User: The target is 8-oxo-dGTP diphosphatase from Rhodobacterales.

Target sequence: MNDVFEPLGPLMEPQDGPALIKVAAIYARDTHGRALCQLRDDLPGIAAGGIWGLFGGKVEAGETLRAAAVREFFEETGIVIAEGDLGPMVQVASQTLSNWRIYVFELARPVRPDEIRLGEGAGFAFLTEAQVRDYEFISTYKQFFEKIFD

Starting binder: LDDEGLTLIVMKEEENVWDVLVLDEDNELIMAIKIRGNRIPAPVTKDVEATLEEIVESFSSLFGEEFTEENVKEEEGASREEIIRRLREED

Folding the sequences together gives this model.
């Protein structure tokens, strides 16, 4: 049984050349419904440095979306989750990196702040809907949040 | 929600590296971030030299709250991870 991700907007087809690059990201919440977000490190060479997004990362060769989501979430937050804890939500094509596609999973259980052990990045926050609307986010994740808050 | 229970902990980790922690009214750590160089989070990210004053002003804007001496704590000589560990061990 394949996961079904609702497309947000047009899915840009890869041009001749490089294959599609897939990112698996996780929408997680605390017990108050605030969204767990990542602040990306603002170092030279870091894509989209210094702005907000979701925890996640590139799907590796031979890896499923679920396996990548679980692996990246652990690497970035120290939190162990099961693939069965994830529900597929949306897929969205990057408007700036034409062969990149982001797949967002929902984590079915709340995350407590004390579970987090950051491995990389500038940090995390549990953000309210108002804060998410107000803060500078990576465009694909802003589109995701606009969908789920409507 | 405007909530009077927030606490801001600001730590200078090293030259041009600051750590900021935000605790809610239940002392839950709802934000832990690192600020490098000139990029300070705000509703619109500021490109200014990070100082204690600029950080406090930016986070007041981010939360819609006036952080004052009563709810701002300054720490030196400790890493973000070390302060988080202390907060978690004292519960």
């Amino acid at each position: 049984m394949n996961d079904v991700f609702e497309p947000l907007g047009p899915l840009m087809e890869p041009q001749d050349g490089p294959a599609l690059i897939k990112v698996a990201a996780i929408y997680a919440r605390d017990t108050h419904g605030r969204a767990l977000c990542q602040l990306r490190d603002d170092l030279p060479g870091i894509a989209a440095g210094g702005i907000w997004g979701l925890f996640g990362g590139k799907v590796e060769a031979g890896e499923t979306l679920r396996a990548a989501a679980v692996r990246e979430f652990f690497e970035e937050t120290g939190i162990v989750i099961a693939e069965g804890d994830l529900g597929p939500m949306v897929q969205v094509a990057s408007q700036t990196l034409s062969n990149w596609r982001i797949y967002v999973f929902e984590l079915a259980r709340p995350v407590r702040p004390d579970e987090i052990r950051l491995g990389e990045g500038a940090g995390f926050a549990f953000l309210t809907e108002a804060q998410v609307r107000d803060y500078e986010f990576i465009s694909t994740y802003k589109q995701f949040f606009e969908k789920i808050f409507d | 929600l405007d909530d009077e229970g927030l606490t801001l902990i600001v730590m200078k980790e090293e030259e041009n590296v600051w750590d900021v922690l935000v605790l809610d009214e239940d002392n839950e750590l709802i934000m832990a971030i690192k600020i490098r160089g000139n990029r300070i989070p705000a509703p619109v990210t500021k490109d200014v030299e990070a100082t204690l004053e600029e950080i406090v002003e930016s986070f007041s804007s981010l939360f819609g709250e006036e952080f004052t001496e009563e709810n701002v704590k300054e720490e030196e000589g400790a890493s973000r991870e070390e302060i988080i560990r202390r907060l978690r061990e004292e519960d």

All structures and binding changes here come from computer modelling, not measurement.

What happens with E to K at position 28, L to I at 29 and R to W at 39?

Expert: The binder's E28 grazes target P113, L29 rests on F124, and R39 forms a salt bridge with D42. This design is a much poorer predicted binder. The pose shifts, none of the new residues holds a contact, and binder D24 loses its salt bridge to target R34. Tryptophan cannot replace arginine's charge pairing, which may contribute.

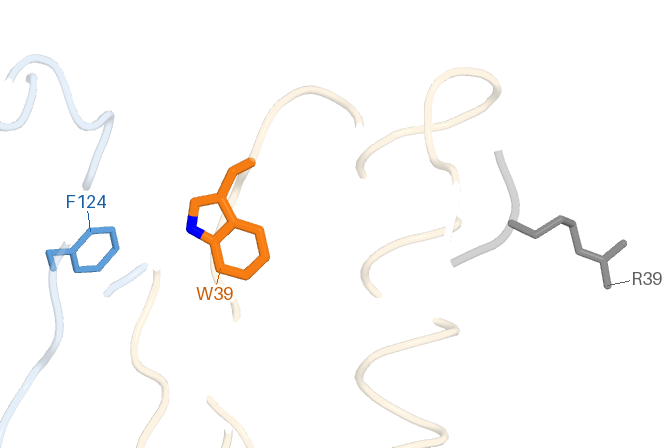
R to W at 39 near target F124, with the old binder overlaid on the new pose: old side chain gray, new orange, target blue. Here and below, any dashes link polar atoms that lie close in one sampled model; the description keeps to bonds found in a majority of the models.

User: What about I to Y at position 30, I to V at 33 and R to I at 80?

Expert: Binder I30 makes a backbone hydrogen bond with target F126, I33 lies against L39 and G123, and R80 brushes L118 and A122. The modelled interaction gets weaker. Y30 adds contacts with R34 and Q131, and I80 meets L118, but V33 no longer reaches G123. The salt bridges to target R34 and D42 also disappear, perhaps outweighing the gains.

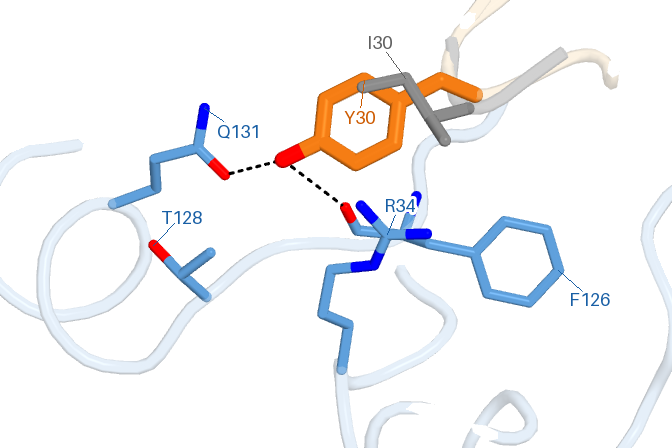
I to Y at 30, with target R34, F126 and Q131.

User: And A to L at position 32 with P to S at 41?

Expert: Binder A32, in the third strand, touches target F124 and pairs with its backbone, while loop residue P41 sits against L39. The design ranks lower. The binder docks differently and both positions lose their partners. Leucine's branching or the loss of proline's stiffness could be responsible.

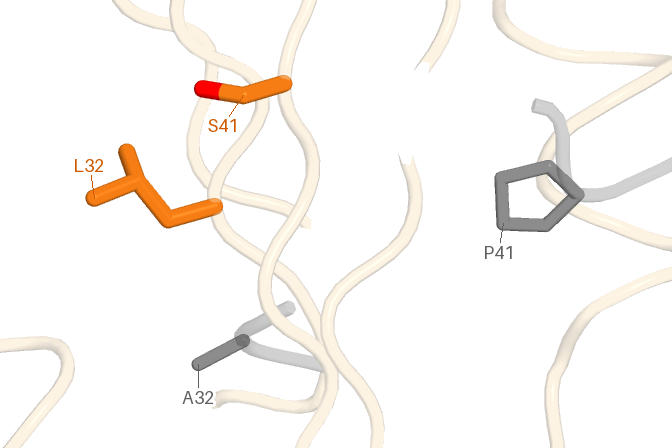
A to L at 32 and P to S at 41, with the old binder overlaid on the new pose.

User: How about E to G at position 14 and A to E at 32?

Expert: Binder E14 has no lasting target contact, and A32 pairs with target F124. These substitutions are expected to help, and the design becomes the parent sequence. E32 keeps the backbone bond and packing, while G14 stays out of contact. A few interactions elsewhere fade, so the contacts do not explain the gain.

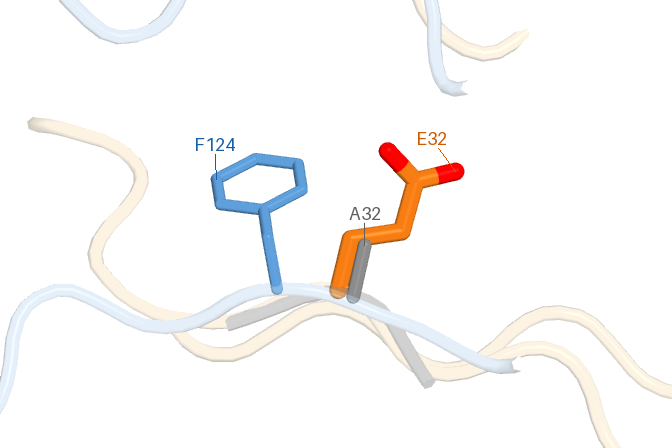
A to E at 32, beside target F124.

User: What comes of E to R at position 28, M to F at 31 and E to D at 81?

Expert: Binder E28 skims target P113, M31 lies on A125, and E81, in the second helix, forms a salt bridge with R117. The design is predicted to bind much more weakly. D81 keeps the bridge, F31 also reaches W52, and R28 bonds to H32 but approaches the positive R34. Binder loop bonds to target E136 and G50 vanish. Repulsion or crowding by the rigid ring may be the cause.

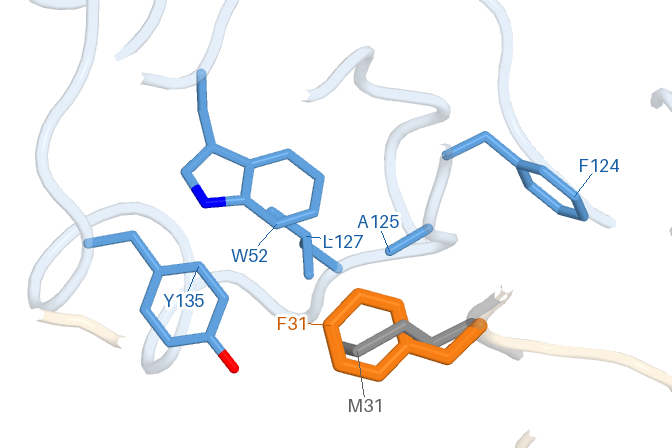
M to F at 31, among target W52, A125 and Y135.

User: Suppose we change E to A at position 32, K to T at 34, P to G at 41 and P to F at 43?

Expert: Binder E32, K34 and P43 make backbone bonds with target F124, A122 and E136 respectively, and P41 touches L39. This ranks far lower. The binder adopts another pose, with all these positions disengaged. Removing the prolines may loosen the loop that follows the binding strand.

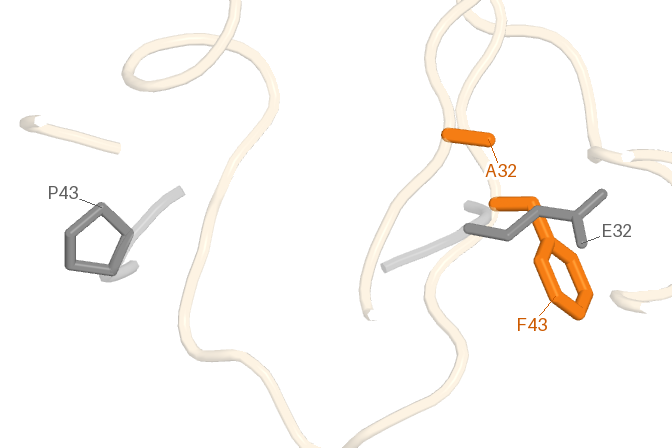
E to A at 32 and P to F at 43, with the old binder overlaid on the new pose.

User: What about E to R at position 28, I to M at 33 and V to L at 44?

Expert: Binder I33 nestles against target L39 and W52, while E28 and V44 lightly touch P113 and E136. The modelled interaction gets much weaker. M33 keeps its partners and adds G123, but R28 and L44 only graze H32 and A48. The pose shifts, breaking links to target D42 and E136, which plausibly explains the drop.

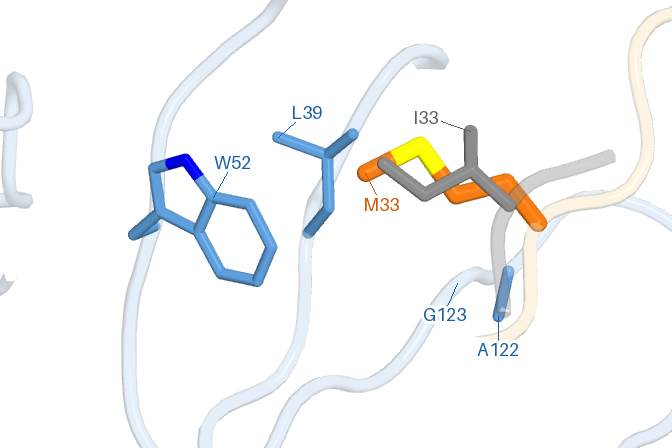
I to M at 33, with target L39, W52 and G123.

User: And L to F at position 29, I to F at 33, L to R at 62 and E to L at 81?

Expert: Binder L29 contacts target P113 and F124, and I33 contacts L39 and W52. L62, in the first helix, leans on Y135 and bonds to it through the backbone, and E81 pairs with R117. The set is expected to hurt badly. No reliable docking emerges, so new contacts cannot be read. Adding bulk and a charge at hydrophobic sites while removing a salt bridge may be too disruptive.

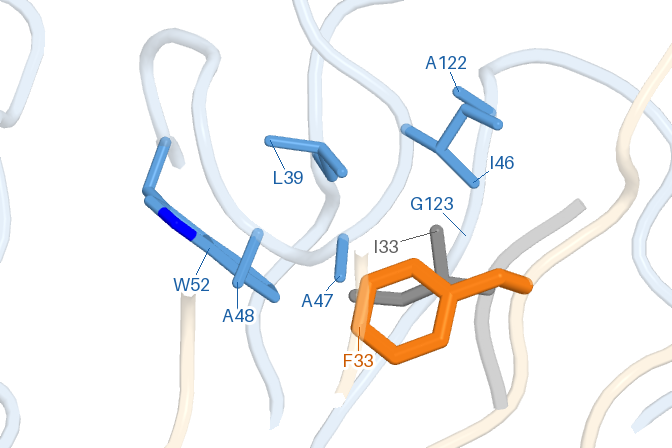
I to F at 33, with target L39, W52 and G123.

User: What happens with A to I at position 42, T to P at 45 and S to K at 61?

Expert: Binder T45 hydrogen-bonds to the backbone of target G50, while A42 and S61 have no stable partners. This is a better predicted binder and becomes the parent sequence. I42 reaches L39, P45 settles against D42 and G50, and K61 stays free. Added hydrophobic contact and a stiffer loop probably outweigh a lost backbone bond to target E136.

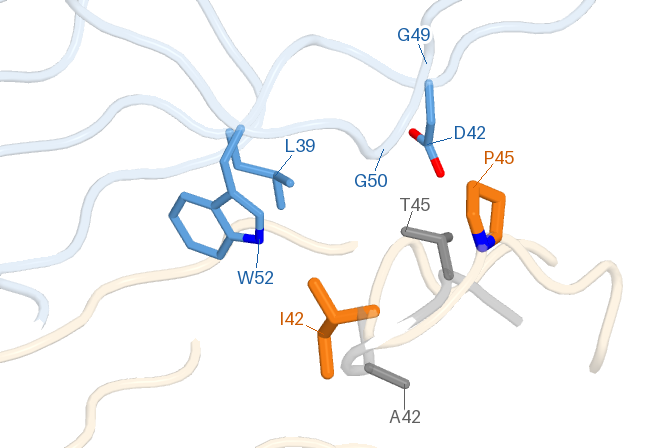
T to P at 45 and A to I at 42, with target L39, D42 and G50.

User: How about M to I at position 11, K to E at 46, E to K at 54 and F to L at 63?

Expert: Of these binder residues only F63 meets the target, brushing Q131 and Y135. The design ranks lower. L63 brushes the same residues and the others remain unengaged, yet binder I42 slips off target L39. The effect may be indirect, through the binder's own packing.

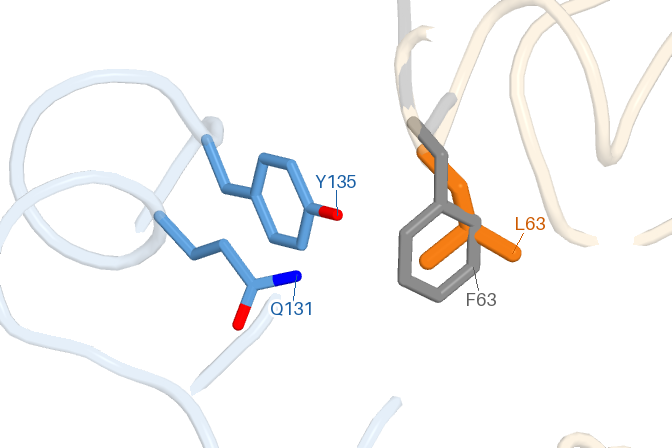
F to L at 63, near target Q131 and Y135.

User: What about D to G at position 24 and L to V at 29?

Expert: Binder D24 forms a salt bridge with target R34, and L29 rests on P113 and F124. Predicted binding is about the same, and the parent sequence stays. G24 loses the bridge and V29 makes only glancing contact, while binder E28 moves against P113. Neither original side chain seems essential.

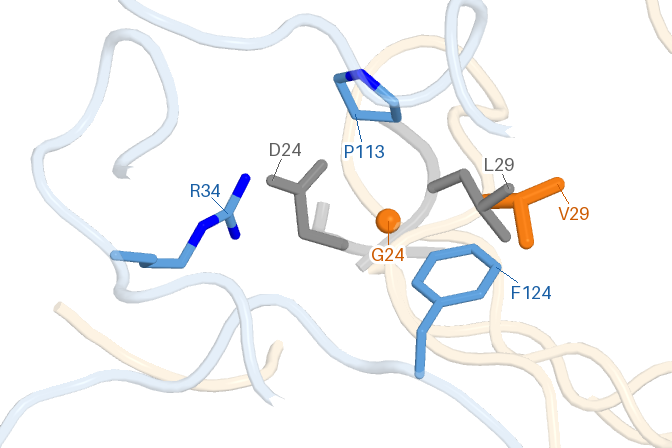
L to V at 29 and D to G at 24, with target R34, P113 and F124.

User: And L to K at position 1 with L to F at 62?

Expert: Binder L1 has no regular target contact, while L62 touches target Y135 and bonds to it through the backbone. The design is predicted to bind more weakly. K1 stays free, and F62 contacts W52 and Y135 but loses the bond. Binder I42 also leaves target L39, suggesting that the ring displaces its neighbours.

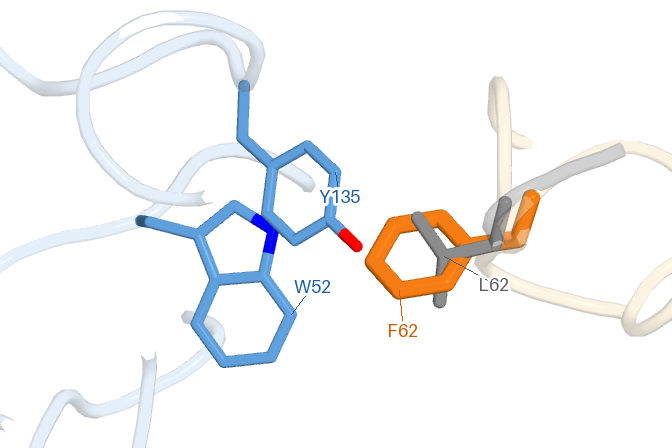
L to F at 62, with target W52 and Y135.

User: What comes of E to L at position 13, V to A at 17, S to A at 58 and I to A at 83?

Expert: None of these binder residues, spread over the first two strands and both helices, holds on to the target. The modelled interaction gets stronger, making this the parent sequence. The replacements make no contacts either, though binder K34 now lies against target A122. A subtle adjustment of the fold is possible, but the contacts give no clear explanation.

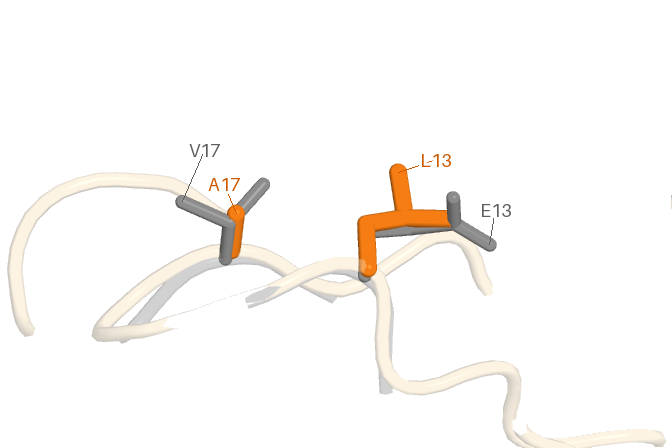
E to L at 13 and V to A at 17, with no target residue close enough to show.

User: Suppose we change L to M at position 29, M to V at 31 and I to W at 42?

Expert: Binder L29 touches target P113, M31 touches A125, and I42 touches L39. This is a far poorer predicted binder. All keep those partners, with M29 adding F124 and W42 adding W52 and Y135. However, binder L62 loses its bond to Y135, and K34 its packing against A122. Tryptophan may crowd the site, or valine may fill its space poorly.

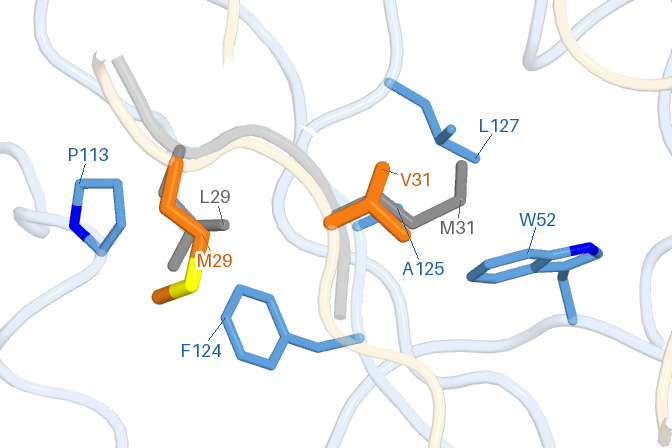
L to M at 29 and M to V at 31, with target P113, F124 and A125.

User: What about I to V at position 30 and M to Q at 31?

Expert: Binder I30 pairs with the backbone of target F126, and M31 covers A125. The pair is expected to hurt considerably. Both contacts persist, and Q31 hydrogen-bonds to Y135, but binder L62 loses its own bond there and K34's side chain leaves target A122. A polar amide probably suits this hydrophobic patch less than methionine does.

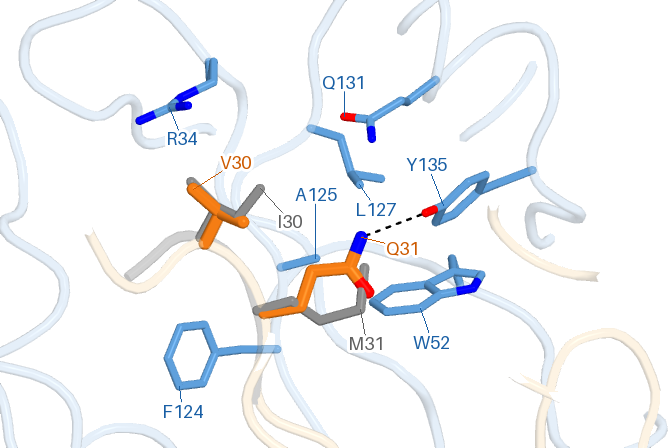
M to Q at 31 and I to V at 30, with target A125 and Y135.

User: And E to S at position 32 with E to D at 81?

Expert: Binder E32 pairs with target F124, and E81 with R117. The ranking is essentially unchanged, so the parent sequence stands. S32 and D81 preserve those interactions, presumably because backbone pairing needs no glutamate and aspartate keeps the negative charge. This also makes D81 an unlikely cause of the earlier drop alongside R28 and F31.

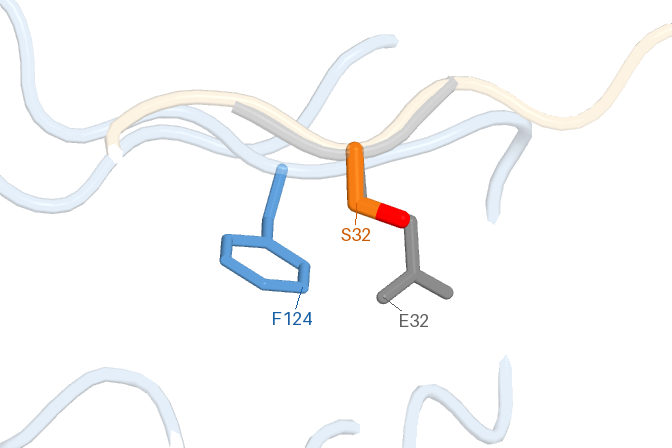
E to S at 32, beside target F124.

User: How about E to A at position 32, K to T at 34 and L to P at 52?

Expert: Binder E32 and K34 pair with the backbones of target F124 and A122, and K34's side chain lies along L118 and A122. L52 has no target partner. The modelled interaction weakens. The backbone bonds survive, but T34 loses the packing, and binder R80 releases target I116. Threonine may be too short, and P52, still out of contact, may distort the first helix.

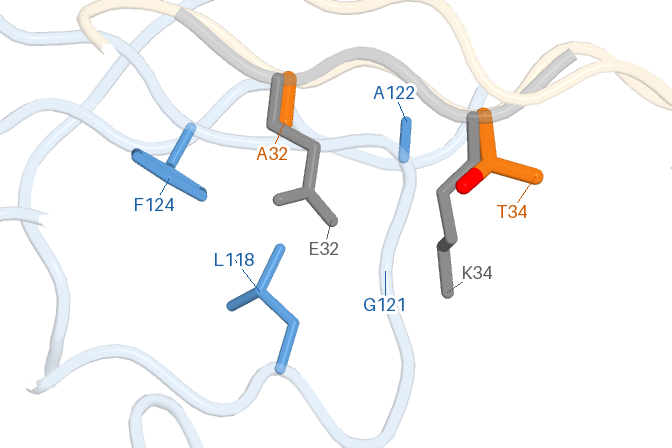
E to A at 32 and K to T at 34, with target L118, A122 and F124.

User: What happens with E to P at position 32, K to P at 34, L to I at 62 and E to R at 81?

Expert: Binder E32, K34 and L62 make backbone bonds to target F124, A122 and Y135, and E81 pairs with R117. The design ranks far lower, with no trustworthy bound arrangement. Proline lacks the backbone NH used in strand pairing, and R81 would face a like charge, so either could undo the interface.

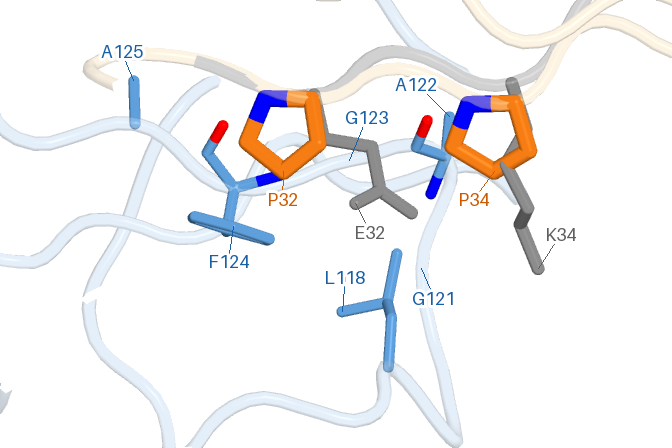
E to P at 32 and K to P at 34, overlaid on the parent's pose near target A122 and F124.

User: Which design is best overall, and what does this target want?

Expert: The best is the parent sequence formed by the substitutions at 13, 17, 58 and 83, which also carries G14, E32, I42, P45 and K61. It is predicted to bind far more tightly than the starting binder, with a confidently modelled interface.

Final sequence: LDDEGLTLIVMKLGENAWDVLVLDEDNELIMEIKIRGNRIPIPVPKDVEATLEEIVEAFSKLFGEEFTEENVKEEEGASREEAIRRLREED

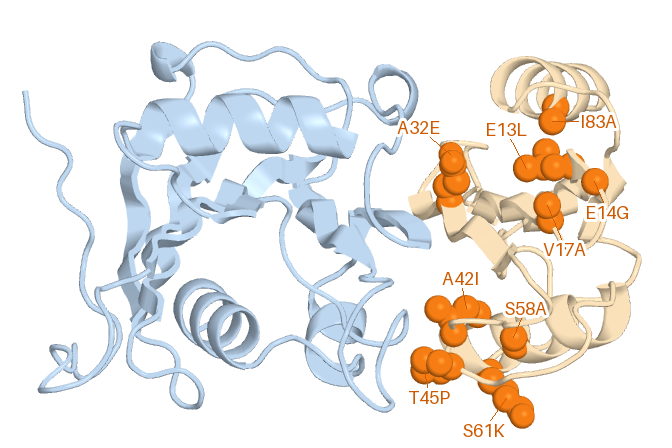
The final complex, target pale blue and binder pale orange, with side chains that differ from the start as orange spheres.

The predictions favor a binder strand whose positions 30, 32 and 34 pair with the backbones of target F126, F124 and A122. Position 32 accepts glutamate or serine, and a long side chain at 34 reaches target L118. Between them, flexible, hydrophobic M31 suits target A125, and I33 suits L39.

In the binder's following loop, the predictions favor P41 and I42 against target L39, and P45 against G49 and G50. They also favor leucine at 62 beside target Y135 and an acidic residue at 81 facing R117. Binder D24 and L29 appear more negotiable.

Most substitutions come in groups, so individual effects remain uncertain. Still, the predictions argue against proline in the pairing strand, aromatic bulk at 31, 33, 42 or 62, a small or polar residue at 31, and positive charge at 28 or 81, even where such changes add contacts.